The target is the flagellar basal-body rod protein FlgC: MPSLMNIFSVAGSAMSAQAQRLNVTASNLANADSTTGPDGQPYKAKQVVFAVDPLGGAKSGSGQQVGGVQVTGVVDDPSPMKTSYDPSNPAANADGYVTMPNVDPVQEMVNMISASRSYQANVETLNTAKQLMLKTLTIGT

The starting binder is a 66-residue minibinder: DSEEEEEELLERLDDLIDKAKRIANKVDRGFKKGGFNKKELLQDVSEMSQLAYEFLQLIEEIEEQQ

A model of the two together, with the target as the first chain:
């Protein structure tokens, strides 16, 4: 019984982490040409920080399953901002250059596809764990 | 009855799994077509995040009822 609940917890937390990764990557892609934010500054790409999430405070040797990945934070991507010559743009500087977000749309799409597939894999893990729980309850309640 | 409560929790879990599969497939279709609406994508990803949160809450409910 505890091992099935551990599988649920690991898969659920991994699903949450991948959904947050998707959210960050989708936001980056949606803002790839956002030159003007609330403070007049261009959008700066974000990236997630991951850590291994031992189940519910689990430690090595505790009998808890070590597994899951957890997002521990969202930070600014340190990559340099991009520059585009567009003197008719209201955000252009005196030389006619616009500071653009440091978003690589191709890389963001690759990241979204990867996170989406991981999310789906974790959903299938949840489904399998549910089926095993059903069989356990049917056989040995 | 304990069996009926367990079946109800499993039905809720099935519903969340189905919703998660549907939204993930919708996002994947957008990738395969090579185009997507940015606003719709952000809404879909937000729903994926909400479903993950609901899964974790449901697991906590099951543990509390033990």

The site is a long, helical surface of FlgC, with one stretch running from M5 to A30 and another from M109 to L137. The binder lays two helices against it. Its first helix mostly follows the later stretch, passing target Y119, V123 and K130, while its second mostly follows the earlier one, passing target F8, M15 and L22.

None of these binders has been made or assayed, so every structure and every effect on binding is a computed prediction. We compare each mutant with the baseline, the best design up to that point.

## Mutant 1: S49N

S49N, in the binder's second helix, is predicted to stabilize the complex. The serine hydrogen-bonds to the backbone of target A19. Asparagine keeps that bond, reaches the backbone of target Q20 as well, and packs against A19, so its longer reach probably helps. Elsewhere, binder D28 gains a salt bridge to target R117, and binder E63 a hydrogen bond to target S9. We carry S49N forward.

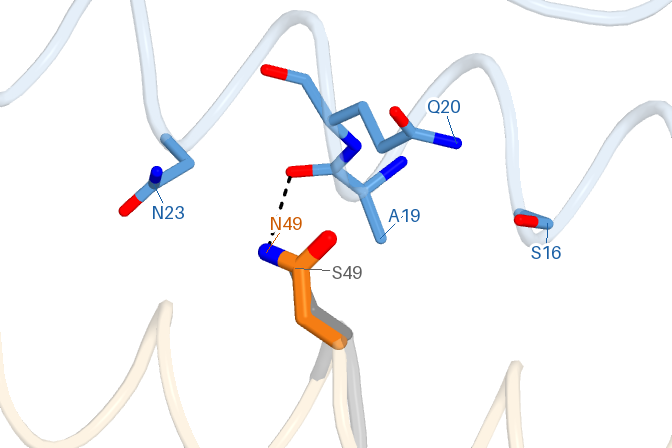
S49N beside target A19 and Q20, with the old side chain in gray, the new one in orange and target residues in blue. Dashes in these pictures mark polar contacts in a single prediction; the text counts only contacts that most of the models share.

## Mutant 2: I62L/E63D

Near the end of the second helix, I62L/E63D is predicted to improve binding. The contacts don't tell us why. Binder I62 packs against target M5, whereas leucine only grazes it. Binder E63 hydrogen-bonds to target S9, whereas the shorter aspartate gives that up and just brushes M5. We can't divide the credit between the mutations, and both join the baseline.

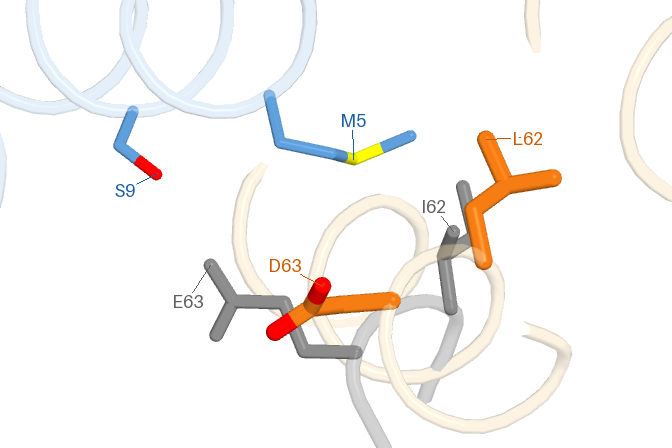
I62L/E63D with target M5 and S9.

## Mutant 3: E6D

E6D is predicted to leave binding essentially unchanged. Early in the first helix, the glutamate makes only glancing contact with target L137, and aspartate has no consistent partner. Shortening the side chain keeps its charge and seems to sacrifice little. The baseline stays as it is.

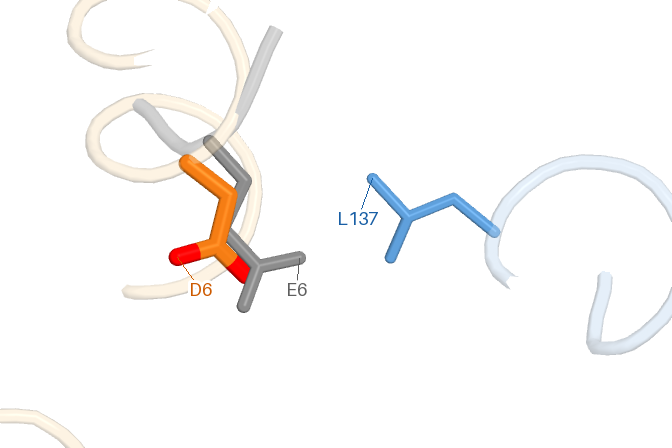
E6D near target L137.

## Mutant 4: F55W/I59V

The second-helix pair F55W/I59V is predicted to destabilize the complex. Binder F55 lies against target F8, G12 and L126. Tryptophan keeps F8 and L126 and hydrogen-bonds to the F8 backbone, but loses G12. Valine at 59 still meets target F8, as isoleucine does.

On the binder's other helix, L13, I17 and K21 lose packing against target F8, L126 and N127, respectively. The bulky indole may be pushing that helix away, though we can't separate its effect from the valine's. We keep neither mutation.

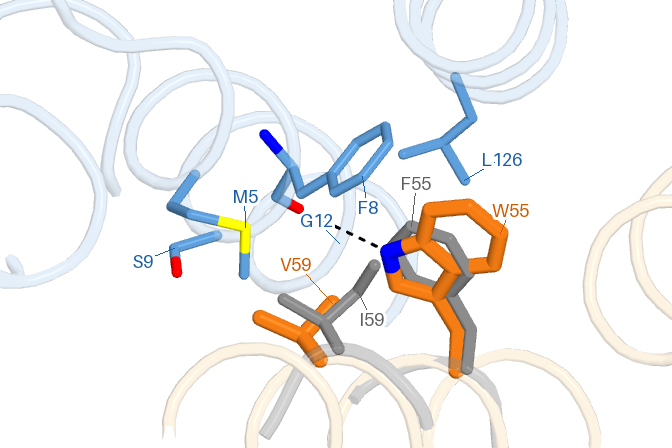
F55W/I59V among target F8, G12 and L126.

## Mutant 5: L10F

With L10F, predicted binding stays about where it is. This first-helix leucine rests on target M133, and phenylalanine spreads across target K130, M133, L134 and L137. Meanwhile, binder F55 trades target F8 and G12 for M15, so the local gain may be offset elsewhere. Touching more residues doesn't guarantee a better design, and L10 stays.

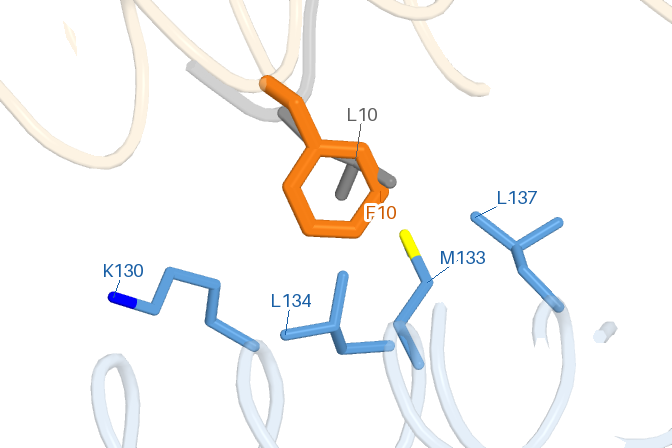
L10F with target K130, M133, L134 and L137.

## Mutant 6: L51M

L51M is predicted to impair binding severely. In the second helix, the leucine only skims target M15 and Y119, and methionine makes no lasting contact, which hardly explains so large an effect.

The first helix offers a clue. Binder I17, A20 and K21 lose packing against target K130, V123 and N127, respectively, while binder E6, L9 and L13 gain contacts. Perhaps leucine helps hold the binder's helices in register, and the more flexible methionine lets them shift. We retain L51.

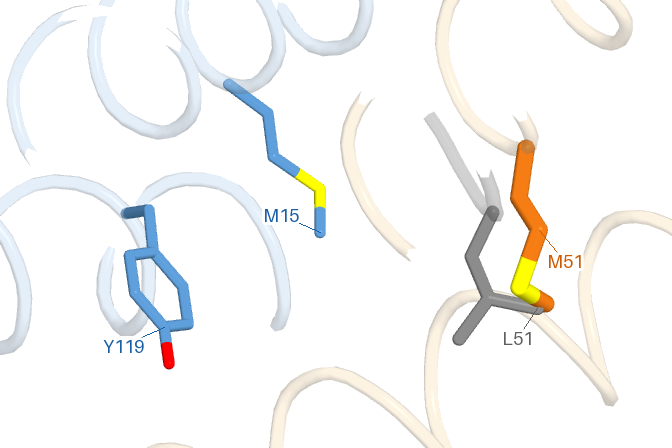
L51M near target M15 and Y119.

## Mutant 7: N25A

N25A has no appreciable predicted effect on binding. This first-helix asparagine hydrogen-bonds to target Q120 in the starting design, but in the present baseline it scarcely reaches it. Alanine loses even that contact, suggesting that the amide contributes little. The baseline is unchanged.

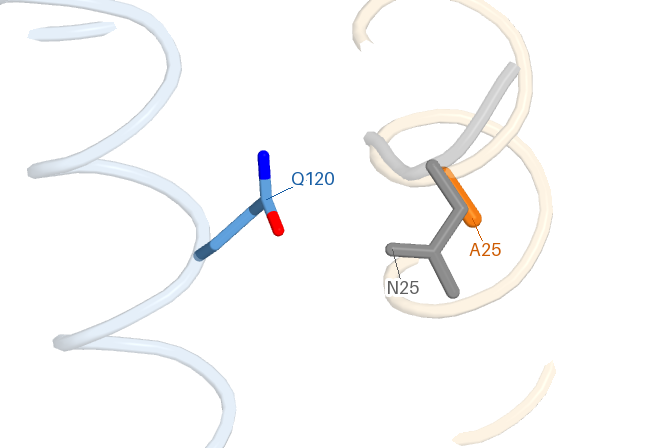
N25A near target Q120.

## Mutant 8: I17N

In the middle of the first helix, I17N is predicted to destabilize the complex. Isoleucine packs against target L126, N127 and K130. Asparagine keeps only N127 and adds a hydrogen bond to the backbone of target V123. That bond apparently can't repay the lost hydrophobic packing, since an amide must shed water to enter an interface. We keep the isoleucine.

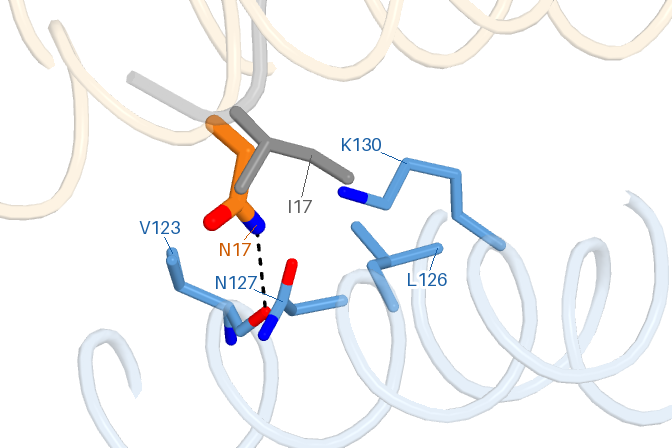
I17N among target V123, L126, N127 and K130.

## Mutant 9: A52Q

A52Q is predicted to destabilize the complex substantially. From the second helix, alanine's methyl group sits against target M15 and S16. Glutamine keeps both, reaches target A19 and hydrogen-bonds to S16. But binder N49 loses its bond to the target Q20 backbone, and binder F55 moves from target F8 and G12 to M15. The likely problem is a large polar group crowding a close approach between helices. A52 remains.

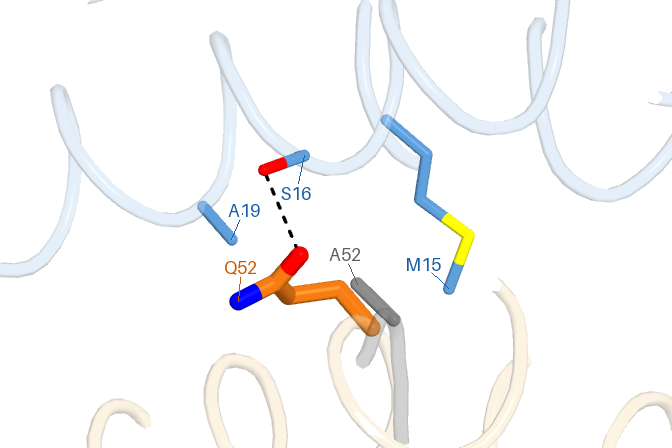
A52Q facing target M15, S16 and A19.

## Mutant 10: E60K

The charge reversal E60K is predicted to be roughly neutral for binding. Neither glutamate nor lysine has a steady target contact from this second-helix position, which probably explains why either charge is tolerated. Binder F36 loses its packing against target M109, at no evident cost. We don't adopt the mutation.

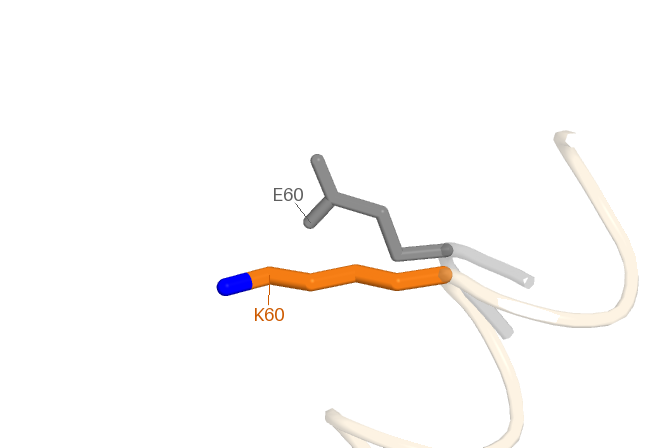
E60K, with no target residue close enough to be drawn.

## Mutant 11: A20M/M48N

A20M/M48N, with a mutation in each helix, is predicted to impair binding drastically. In the baseline, binder A20 packs against target V123, while binder M48 packs against target L22 and Y119 and has a backbone hydrogen bond with Y119.

The mutant yields no reliable bound arrangement, so we have no new contacts to read. Methionine may overfill the space at 20, asparagine may strip hydrophobic packing from 48, or both. We discard the pair.

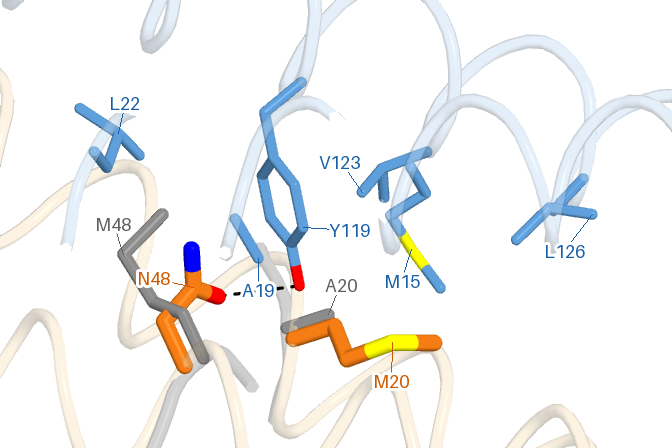
A20M/M48N with target L22, Y119 and V123.

## Mutant 12: A52D

A52D is predicted to destabilize the complex by a wide margin. Aspartate packs against and hydrogen-bonds to target S16, but loses alanine's contact with target M15. The hydrogen bonds from binder M48 to target Y119 and from binder N49 to the target A19 backbone also disappear.

Glutamine and aspartate both bond to S16, and both fare far worse than alanine. Charge alone therefore seems an unlikely explanation, and the position probably needs something small and nonpolar. Alanine stays.

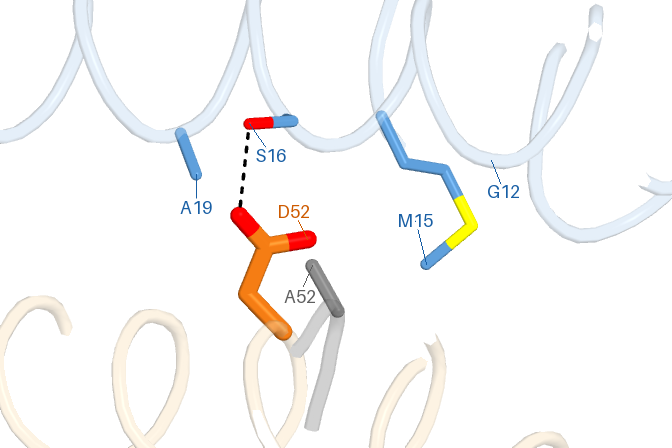
A52D facing target M15 and S16.

## Mutant 13: N25G

For N25G, the prediction is little or no change in binding. Like alanine, glycine gives up the asparagine's faint contact with target Q120. Glycine generally makes a helix less stable, but no penalty is apparent here. Together, the substitutions suggest that the interface needs little from this side chain. We leave N25 in place.

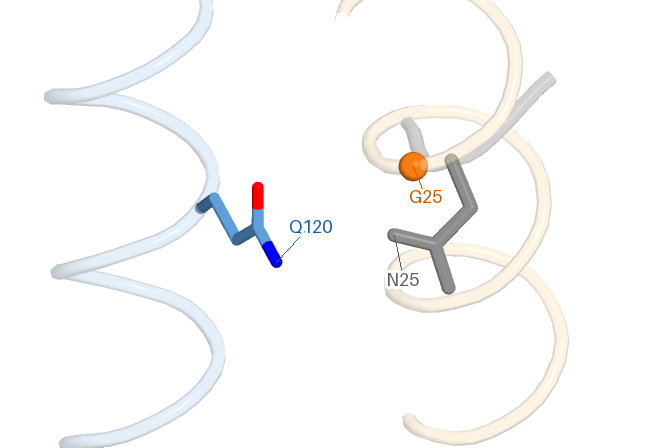
N25G near target Q120.

## Mutant 14: L56H

L56H is predicted to impair binding. This second-helix leucine covers target G12, where the absence of a side chain exposes the helix backbone. Histidine packs against target G12 and S13 and hydrogen-bonds to the G12 backbone. Even so, a rigid polar ring seems to suit this shallow patch less well than an aliphatic group. We keep L56.

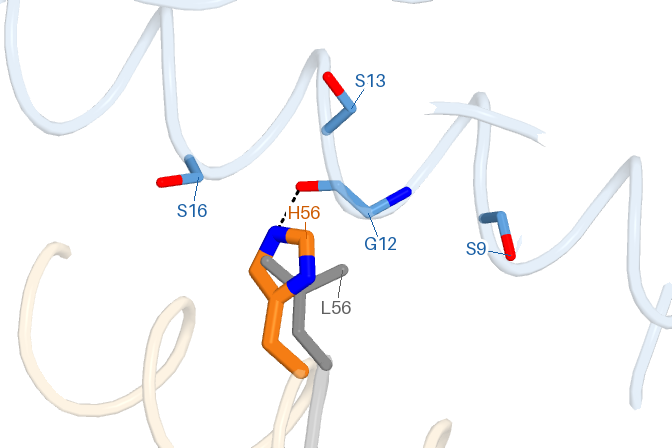
L56H over target G12 and S13.

## Mutant 15: F55M

F55M is predicted to stabilize the complex. Phenylalanine contacts target F8, G12 and L126, whereas methionine packs against target M15. Along the first helix, binder E6, L10 and A20 gain packing against target L137, K130 and Y119, respectively, although binder L13 loses K130.

A slimmer, flexible side chain may let that helix settle more comfortably. This would also fit the lost first-helix contacts with tryptophan, though that mutant includes I59V. F55M enters the baseline.

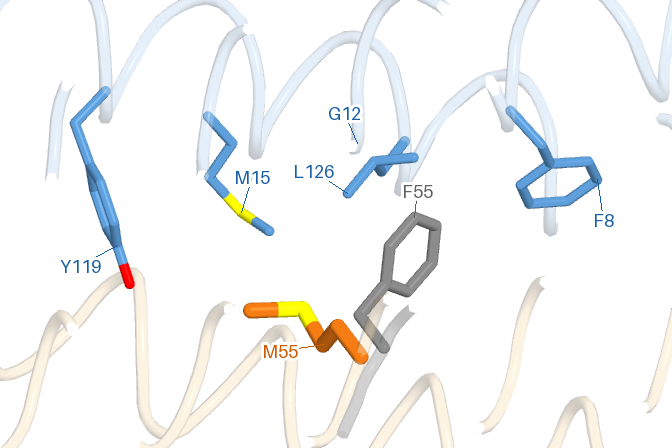
F55M among target F8, G12, M15 and L126.

## Mutant 16: A20Y

A20Y is predicted to impair binding dramatically. Binder A20 now nestles against target Y119 and V123, and with tyrosine there is no trustworthy model of the complex. The ring probably can't fit into space suited to a methyl group. Crowding could explain A20M/M48N too, although this result doesn't tell us what M48N contributes. We retain alanine.

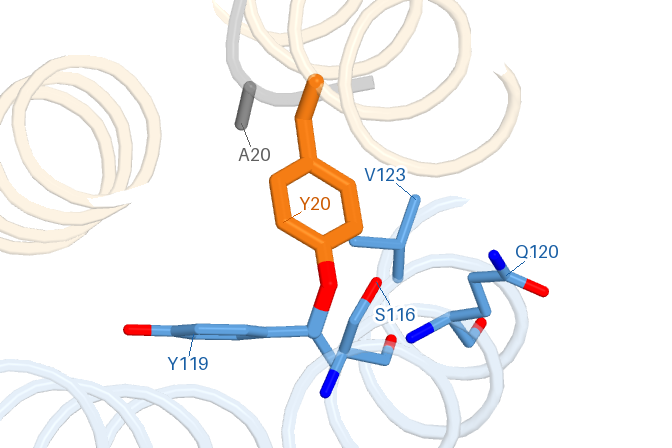
A20Y with target Y119 and V123.

## Mutant 17: K32R

Predicted binding is about the same with K32R. Late in the first helix, the lysine sits close to target R117, another positive charge. Arginine preserves that pairing, so any repulsion presumably remains. Next door, binder F31 loses contact with target I113. The baseline doesn't change.

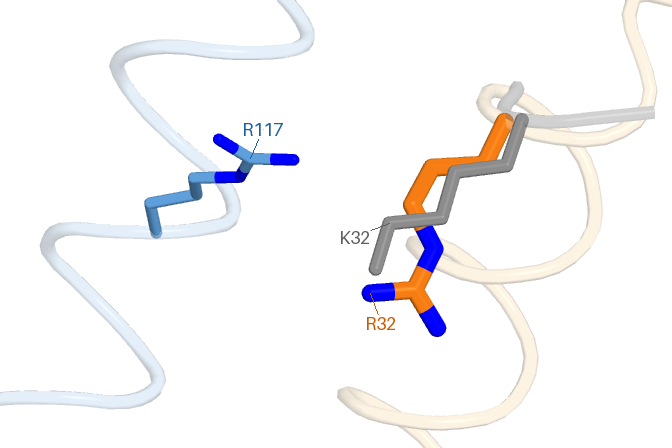
K32R beside target R117.

## Mutant 18: K21R/L42M

K21R/L42M is predicted to neither stabilize nor destabilize the complex appreciably. In the first helix, arginine keeps lysine's salt bridge to target E124 but loses its packing against target V123. In the second, methionine keeps leucine's contact with target A26 and exchanges target A30 for S27. Both mutations conserve the side chain's character, which may explain the even result, though opposing effects could also cancel. We keep neither.

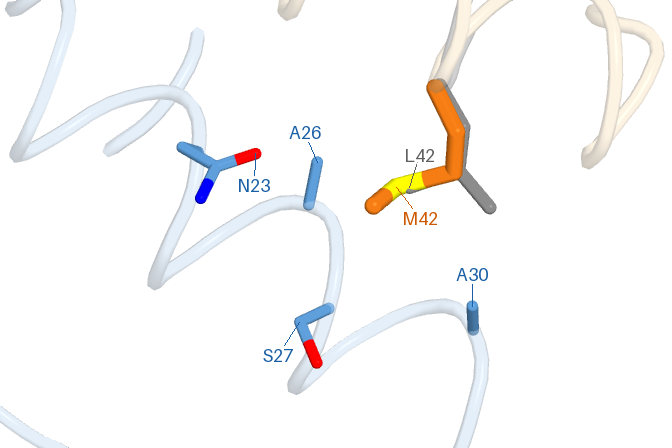
L42M with target A26, S27 and A30.

## The final design

The best design overall carries S49N/F55M/I62L/E63D. It is predicted to bind far better than the starting design, and its interface is modelled with confidence.

Its sequence is: DSEEEEEELLERLDDLIDKAKRIANKVDRGFKKGGFNKKELLQDVSEMNQLAYEMLQLIEELDEQQ

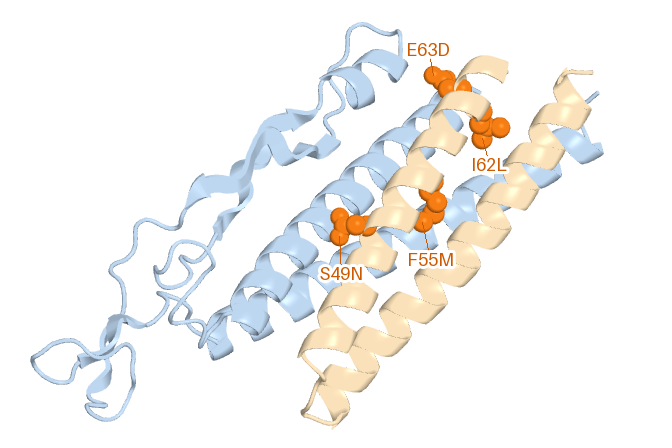
The whole final complex, with the target in pale blue, the binder in pale orange and the side chains that differ from the start as orange spheres.

## What FlgC wants from a binder

The predictions favor a long hydrophobic face with small residues at the tight spots. Binder positions 20 and 52 favor alanine, facing target Y119 and V123 in one case and target M15 and S16 in the other. Aliphatic side chains suit binder 17, against target L126, and binder 56, over target G12. Methionine is preferred to phenylalanine at binder 55, and leucine to methionine at 51, despite little direct contact there.

Binder F31, F36, L41, V45, M48 and I59 extend this face, though none is tested alone. The binder's L62/D63 pair is favored together, near target M5.

Among polar groups, the predictions favor asparagine at binder 49, reaching the backbone of target A19 and Q20. The final model also has salt bridges from binder D14, K21 and D28 to target K130, E124 and R117, respectively. Binder positions 6, 10, 25, 32 and 60 tolerate the substitutions tried, without benefit.

Above all, the predictions argue against bulk at binder 20 and 52, and against trading hydrophobic packing for a hydrogen bond. At binder 17, 52 and 56, the polar replacements all make a new hydrogen bond, and all are predicted to impair binding.